# Fitting an antibody to a STAS domain

A protein surface that mixes exposed hydrophobic groups with acids poses a double problem: a binder must cover the oily patches while finding partners for the polar groups it takes away from water. Such a site, spread over strands, loops and helices, lies on a STAS domain-containing protein from Insolitispirillum peregrinum. Every structure and outcome here comes from computer prediction, and none from experiment.

Target sequence: MVEINRSGTEIRLTFDRRQTLAEAEQTKDHLMAALSAGDVQTVWLDCMPTDEMDISFLQLLLAARKMGQARGIAVSLTAPATDALADTLARAGLARPGDGGKGWFDSFWAGGQG

Starting antibody Fv: VH: QVQLQESGPGLVKPSETLSLTCTVSGGSISYSYSILGWIRQPPGKGLEWIGSITATGSTYYNPSLKSRVTISVDTSKNQFSLKMNSMTAADTAVYYCARLVMGPVFGYPGAYSILVKYWGQGTLVTVSS VL: QSALTQPPSVSGAPGQRVAISCTGSSALIGPSSYVHWYQQLPRTAPKLLIYGTSTRFSGVPDRFSGSQSGTSASLVITGLQPEDEADYFCQSYERSLSEIVFGTGTKVTVL

Structure prediction before any mutation:
Amino acid sequence: MVEINRSGTEIRLTFDRRQTLAEAEQTKDHLMAALSAGDVQTVWLDCMPTDEMDISFLQLLLAARKMGQARGIAVSLTAPATDALADTLARAGLARPGDGGKGWFDSFWAGGQG
Amino acid sequence: QVQLQESGPGLVKPSETLSLTCTVSGGSISYSYSILGWIRQPPGKGLEWIGSITATGSTYYNPSLKSRVTISVDTSKNQFSLKMNSMTAADTAVYYCARLVMGPVFGYPGAYSILVKYWGQGTLVTVSS
Amino acid sequence: QSALTQPPSVSGAPGQRVAISCTGSSALIGPSSYVHWYQQLPRTAPKLLIYGTSTRFSGVPDRFSGSQSGTSASLVITGLQPEDEADYFCQSYERSLSEIVFGTGTKVTVL
């Protein structure tokens, strides 16, 4: 389940406890709707409630960020990746030790202006 | 899912040092932006933040307790600990370890907060002769 | 020396609405300062209920809602249920001091 909250030119998507392949179609639809809404400048991704996820969820978030960049919409996390999101990024090899995914994570975090 | 469990003595004599350990399971504590904390609750009373530690070892303490509190982390064991010196009867409380997170940043630059995402079960520590 | 003040208790019959206030300084509650809420059922640890002032955590029923205005935050329970009988704490973070501050707590009694 995904909750949507809009304030002016900003949309916040809050993802519930489970975000796996089983939820991927619904999650994709919500991401696409947010990126297609009129007068949107920023989409915030709130993964705080999510404690079960797989790589399909990461692929959707990355695709949403890429699509946002193409449309001039900033797509950012509401907070640094921790817990399930951080674990999943590490298992997927997206949290590299050198830059540690730091450039990847930090550009996703704190205003998402990456 | 992340779970936290306190361990340590339930009884401490006055003037002695409390030592508690929190074991974290279902998730690593070594990630960037990992924040861990200790919170206590005297019986029948409210919650008091004791202190916090980041994965990099930076510590933040309640000013009223700072002189007698030390929090440390052992990422290799996925554990963190609390030491509190000079215990008195007023320190009798349930002690919780906690998983803290930085949350949410939207709308206002610099508007981050820190909140408790997961709580341990709590352990009662009684200070008595 | 920061404080968040809550009423000591509120009560309501099943199905009714109750509201819990949380008041503090502008450093603790304001446009750039979020309030979080925890539910503590009898003889259990607290658990996260509302974060970021108004966002429900995983598994929290939609009868729980949060808001803030000025230097006051509010937790509202509509359709009060017997299982909602608990202690409720607000919490803020004072960034300038790097301090976590809990409210005084409110006991909700279901009549």

Numbering runs sequentially along each chain and follows no antibody scheme. Antibody residues are marked heavy or light; all others belong to the target. The starting antibody is the first running best.

## The CDR-H3 tip and CDR-H1

The first design makes heavy V105I and F106P in CDR-H3, where the valine grazes T78 and the phenylalanine rests against R12 and W44. Computed binding is essentially unchanged, and neither mutation is kept. The isoleucine finds no lasting partner, while the proline holds W44 but loses R12, suggesting that a smaller ring can do part of this job.

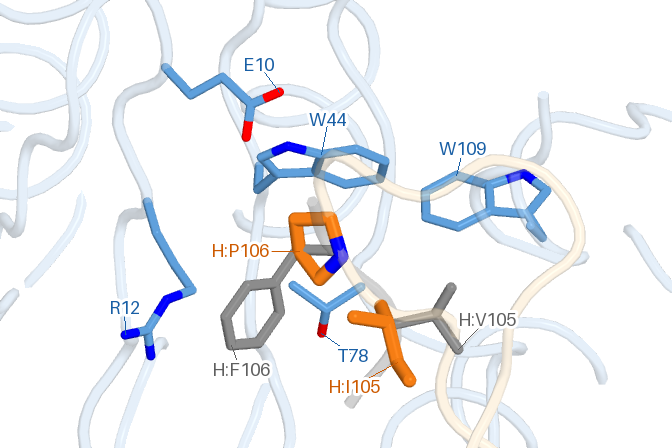
Heavy V105I and F106P near target R12, W44 and T78, with old side chains gray, new ones orange and target residues blue. Only one of the repeated predictions is pictured each time, with dashes for its possible hydrogen bonds; the description keeps to bonds found in a majority of the models.

Heavy Y31V and Y33S remove two CDR-H1 rings, the first lying against A86 and hydrogen-bonding to D87, the second covering P80. The design is predicted to bind about as well and is set aside. The serine still meets P80, but the valine only brushes the target. The antibody shifts, and new CDR-H3 contacts with N5, R6 and W44 may offset the losses.

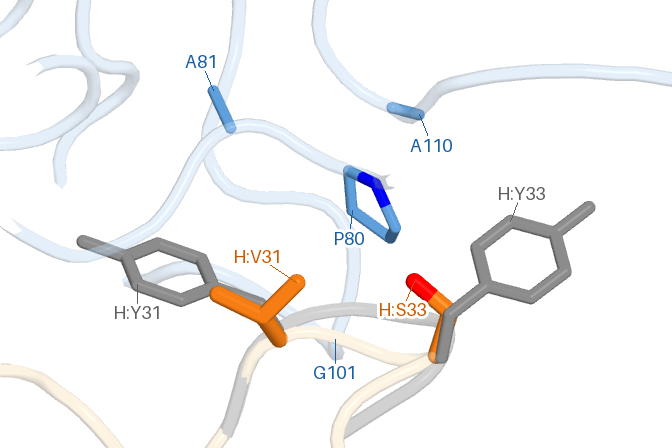
Heavy Y31V and Y33S near target P80, A81 and G101, with the old binder overlaid on the new pose.

## Around target M48, P49 and their neighbors

Heavy G103M, light S58P and light E94D come together. The glycine skims M48 and A79, the serine skims R17 and P49, and the glutamate has no regular partner. Computed binding goes down sharply, and the design is dropped. The proline engages R17 and P49, but the methionine and aspartate add little. Light R56 loses its salt bridge to E3 and light F57 leaves M48, though these changes hardly explain so large a fall.

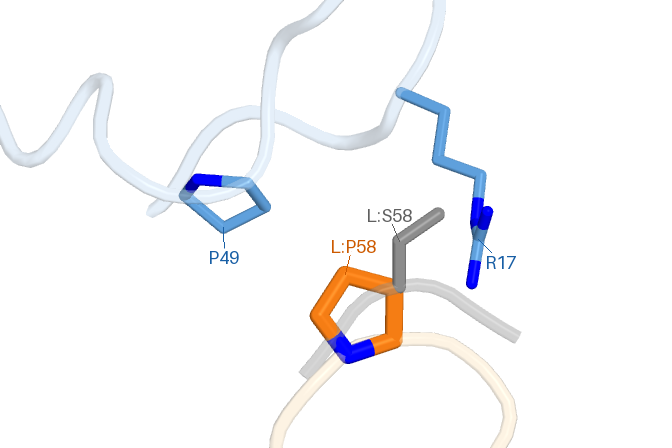
Light S58P beside target R17 and P49.

The next design pairs light S58P, again at the serine near R17 and P49, with heavy P104K, whose proline leans on T78. It is predicted to bind better and becomes the running best. The lysine lies along W44 and T78, forms a backbone-to-backbone hydrogen bond with T78, and also bonds to the G111 backbone. Light P58 settles against P49. Proline has no amide hydrogen, so replacing it at heavy 104 plausibly permits the backbone pairing, although the two mutations share the credit.

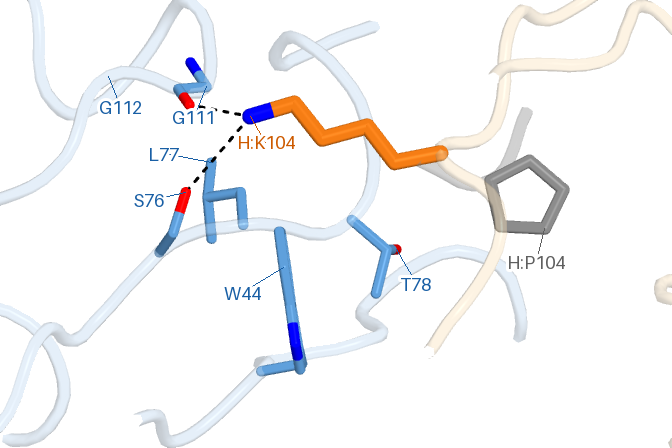
Heavy P104K among target W44, T78 and G111.

Heavy G27N, heavy L115I and light P58H alter a glycine just within reach of D87, a leucine against M48 and the proline against P49. Computed binding holds level, so the running best stands. The asparagine hydrogen-bonds to D87 and the D83 backbone, the isoleucine retains M48, and the histidine spans R17 and P49. Exposed hydrogen bonds may gain little because they replace bonds to water.

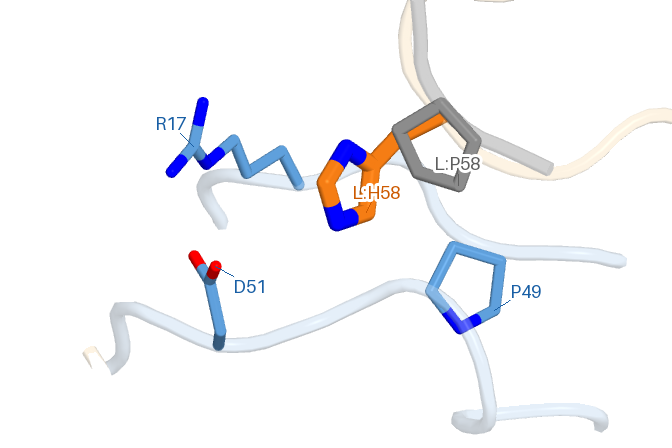
Light P58H near target R17, P49 and D51.

Heavy R99I replaces an arginine salt-bridged to D83, while light Y51R replaces a framework tyrosine that hydrogen-bonds to D46 and covers M48 and P49. The pair is expected to hurt and is discarded. The isoleucine scarcely reaches D83. The new arginine pairs with D46 and keeps M48 but gives up P49. A new salt bridge apparently fails to repay the combined loss of the old one and the ring.

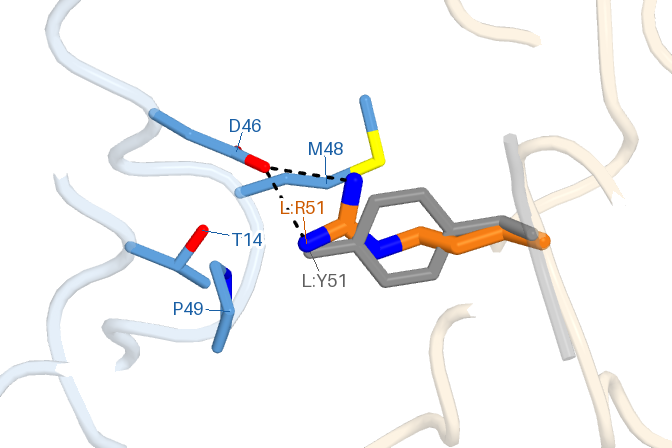
Light Y51R with target D46, M48 and P49.

Heavy S30T, L115F and K117N follow. The serine lightly touches G100 and K102, and the leucine meets M48. The lysine lies against M48, bonds to its backbone and forms a salt bridge with D83. This design is predicted to bind much worse and is rejected. The threonine stays peripheral and the phenylalanine retains M48, but the asparagine manages only a hydrogen bond to D83. Losing the lysine's reach and charge is a likely cause, though crowding by the new ring is also possible.

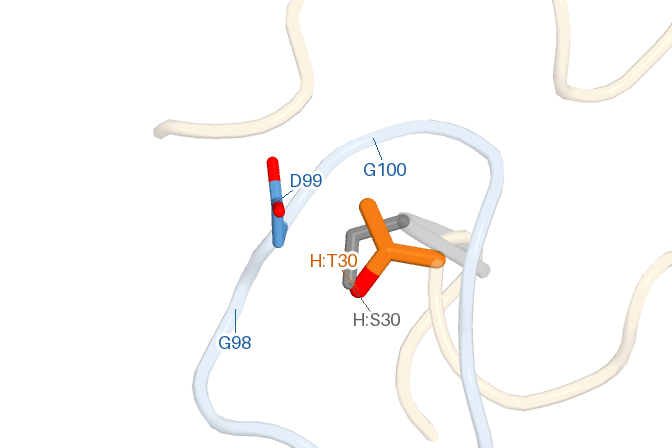
Heavy T30, from S30T, near target G98, D99 and G100, with the old binder overlaid on the new pose.

Heavy K117M and light Y51I change the lysine linking M48 to D83 and the tyrosine over D46, M48 and P49. Computed binding drops steeply, and neither is retained. The prediction yields no reliable placement of the antibody, so new contacts cannot be read. Both side chains remain hydrophobic but lose their hydrogen-bond donors, which suggests that this acid-flanked patch needs polar partners too.

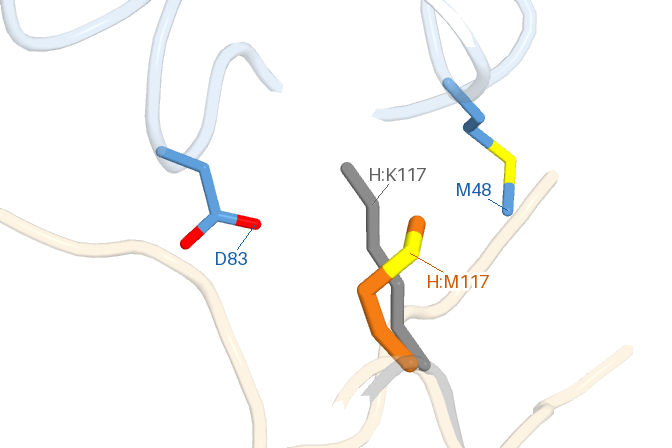
Heavy K117M with target M48 and D83.

## Along the target loop from T78 to D83

Heavy S34N, M102R and G103M replace a serine with no consistent contact, a methionine against P80 and a glycine grazing T78 and A79. Computed binding goes up, making this the running best. The asparagine and arginine only skim the loop, whereas heavy M103 reaches M48. That hydrophobic contact is a plausible contributor, but the same mutation hardly engaged M48 in the earlier, much poorer design, so its value seems to depend on context.

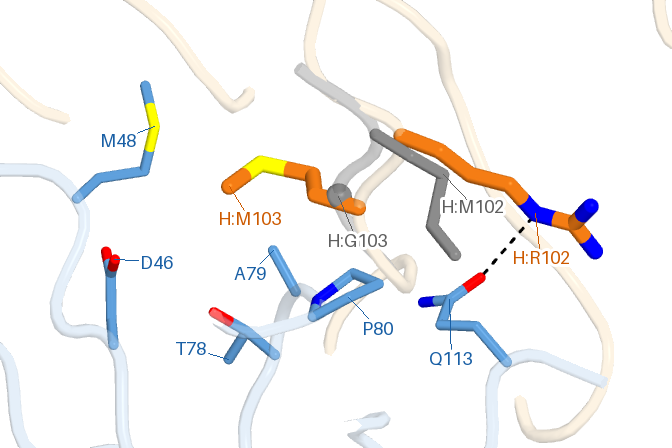
Heavy M102R and G103M near target M48, T78, A79 and P80.

Heavy R99S, heavy K104Y and light Y34H change the arginine bonded to T82 and D83, the lysine engaging W44, T78 and G111, and a tyrosine at the fringe of R12. Predicted binding barely moves, and the design is not adopted. The serine and histidine contribute little contact. Heavy Y104 keeps the backbone bond with T78, spreads over A79, P80, G111 and G112, and bonds to the A110 backbone, perhaps compensating for the missing salt bridge.

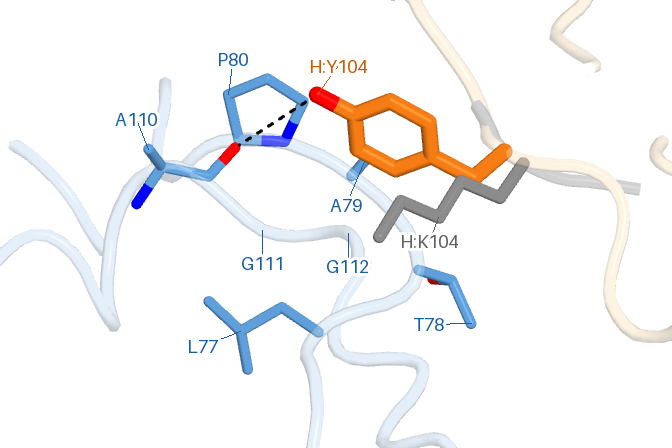
Heavy K104Y among target T78, A79, P80, A110 and G111.

Heavy R99I and R102W remove the arginine holding T82 and D83 and the one hovering over T78 to P80. The design is predicted to bind worse and goes no further. The tryptophan covers P80, but the isoleucine loses touch with the target. As in the other design with this isoleucine, heavy V2 also leaves D83, so a poorly covered acid may be the common weakness.

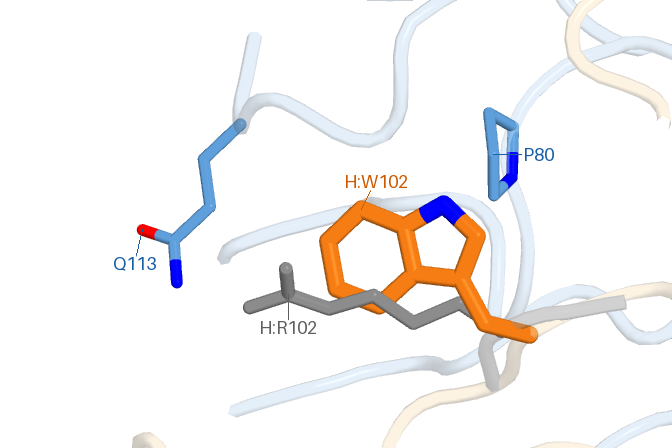
Heavy R102W near target P80 and Q113.

## The flanks of the site and the base of CDR-H3

Heavy Y31K and G107M replace a tyrosine now against A90 and W104 and a glycine whose backbone bonds to E10. Computed binding stays about the same, leaving the running best in place. The lysine merely brushes G101, while the methionine lies across S7 and E10. A gain on one flank may cancel a loss on the other.

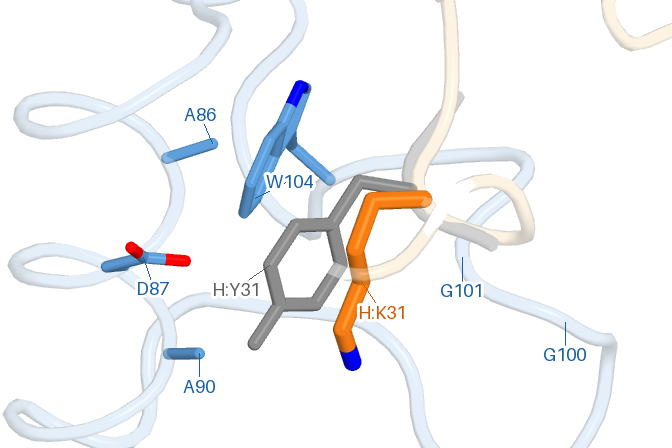
Heavy Y31K near target A90, G101 and W104.

Heavy G27L and S32R enlarge a glycine close to D87 and a serine loosely touching A81, T82, G101 and K102. These mutations are expected to hurt and are left behind. The leucine only grazes D83, while the arginine meets G101 and bonds to the K102 backbone. However, heavy V2, Y31 and M103 lose D83, A90 and M48 respectively, hinting that the added bulk disturbs the wider fit.

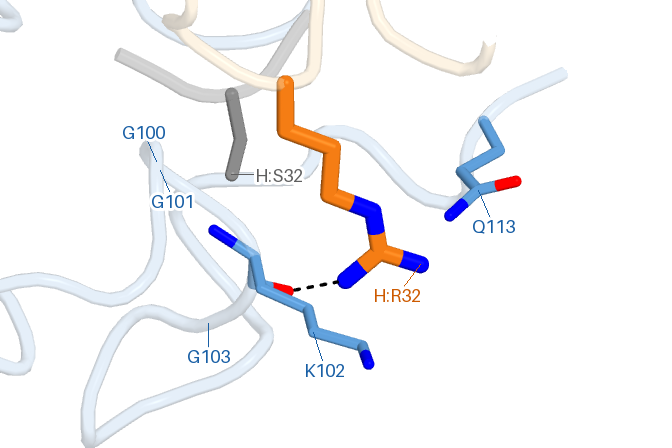
Heavy S32R beside target G101 and K102.

Heavy Y60D changes a CDR-H2 tyrosine with no stable contact, and heavy G107L changes the glycine bonded to E10. The pair is expected to help and becomes the running best. The aspartate also stays clear of the target, while the leucine lies over S7 and E10, and heavy L115 regains M48. Covering these strand residues is the visible explanation, but methionine did so without a net gain alongside heavy Y31K, and an indirect effect of the aspartate remains possible.

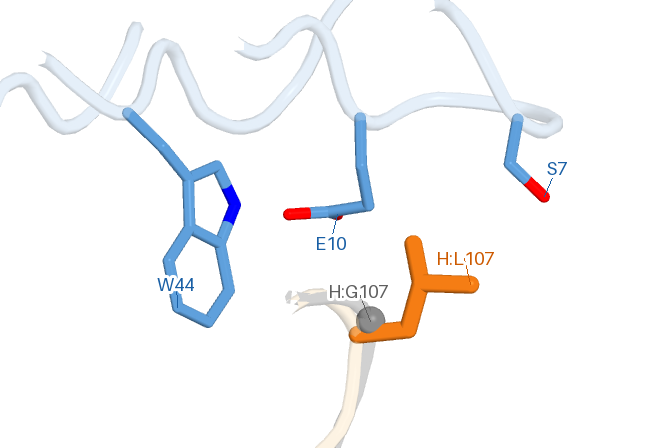
Heavy G107L near target S7, E10 and W44.

Heavy V105G and Y118F trim residues that only graze W44 and D83, respectively. Computed binding goes down, and both are dropped. The replacements make the same faint contacts, yet heavy M103 leaves M48, heavy K104 loosens from T78, and heavy L107 leaves S7. Glycine's flexibility may unsettle the loop, although the lost hydroxyl could also matter.

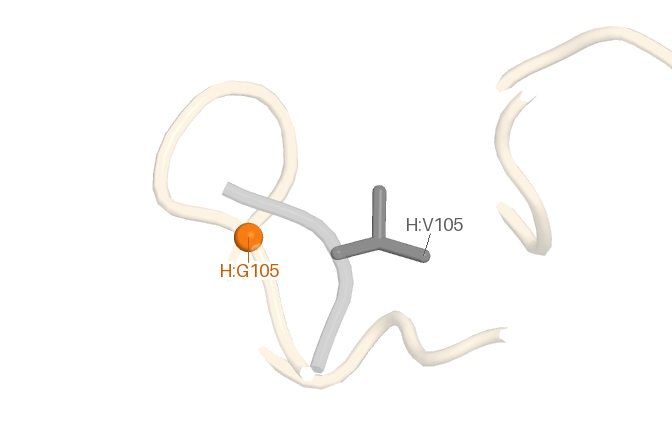
Heavy V105G, with no target residue close enough to be drawn.

Heavy R99F and V105L replace the arginine bonded to T82 and D83 and the valine near W44. The design is predicted to bind much as before and is not kept. The leucine has no persistent contact, but the phenylalanine covers T82 and D83. Broad contact may therefore substitute for the salt bridge, in a way isoleucine did not.

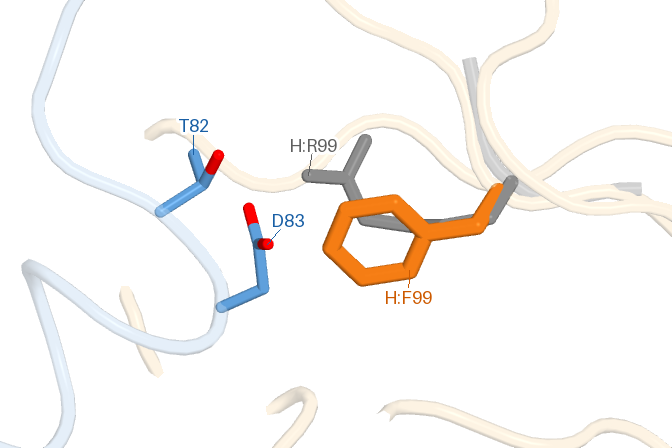
Heavy R99F beside target T82 and D83.

## The whole interface

The best design overall carries heavy S34N, Y60D, M102R, G103M, P104K and G107L, plus light S58P. It is predicted to bind far better than the starting antibody, with a confidently modelled interface.

Final antibody Fv: VH: QVQLQESGPGLVKPSETLSLTCTVSGGSISYSYNILGWIRQPPGKGLEWIGSITATGSTDYNPSLKSRVTISVDTSKNQFSLKMNSMTAADTAVYYCARLVRMKVFLYPGAYSILVKYWGQGTLVTVSS VL: QSALTQPPSVSGAPGQRVAISCTGSSALIGPSSYVHWYQQLPRTAPKLLIYGTSTRFPGVPDRFSGSQSGTSASLVITGLQPEDEADYFCQSYERSLSEIVFGTGTKVTVL

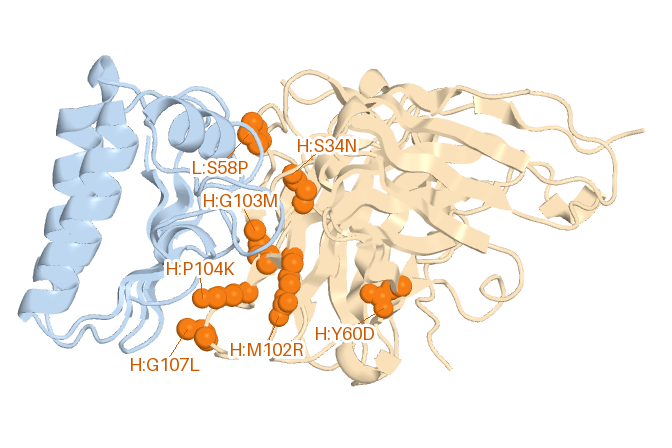
The final complex, with the target pale blue, the antibody pale orange and side chains that differ from the start as orange spheres.

Since mutations always came in groups, each position's role is an inference. The predictions favor hydrophobic cover for M48 and P49, supplied by heavy V101, M103 and L115 and light P58. They also favor partners that combine this cover with polar bonds: lysine at heavy 117 for D83, and tyrosine at light 51 for D46.

Along CDR-H3, they favor arginine or phenylalanine at heavy 99, a residue such as lysine or tyrosine at heavy 104 whose backbone can pair with T78, a ring at heavy 106 against W44, and leucine at heavy 107 over S7 and E10. Heavy Y31 and Y33 cover the flank around P80 and W104 but appear more replaceable.

The predictions argue against replacing heavy K117 or light Y51, and against isoleucine at heavy 99, glycine at heavy 105, and added bulk at heavy 27 and 32 together.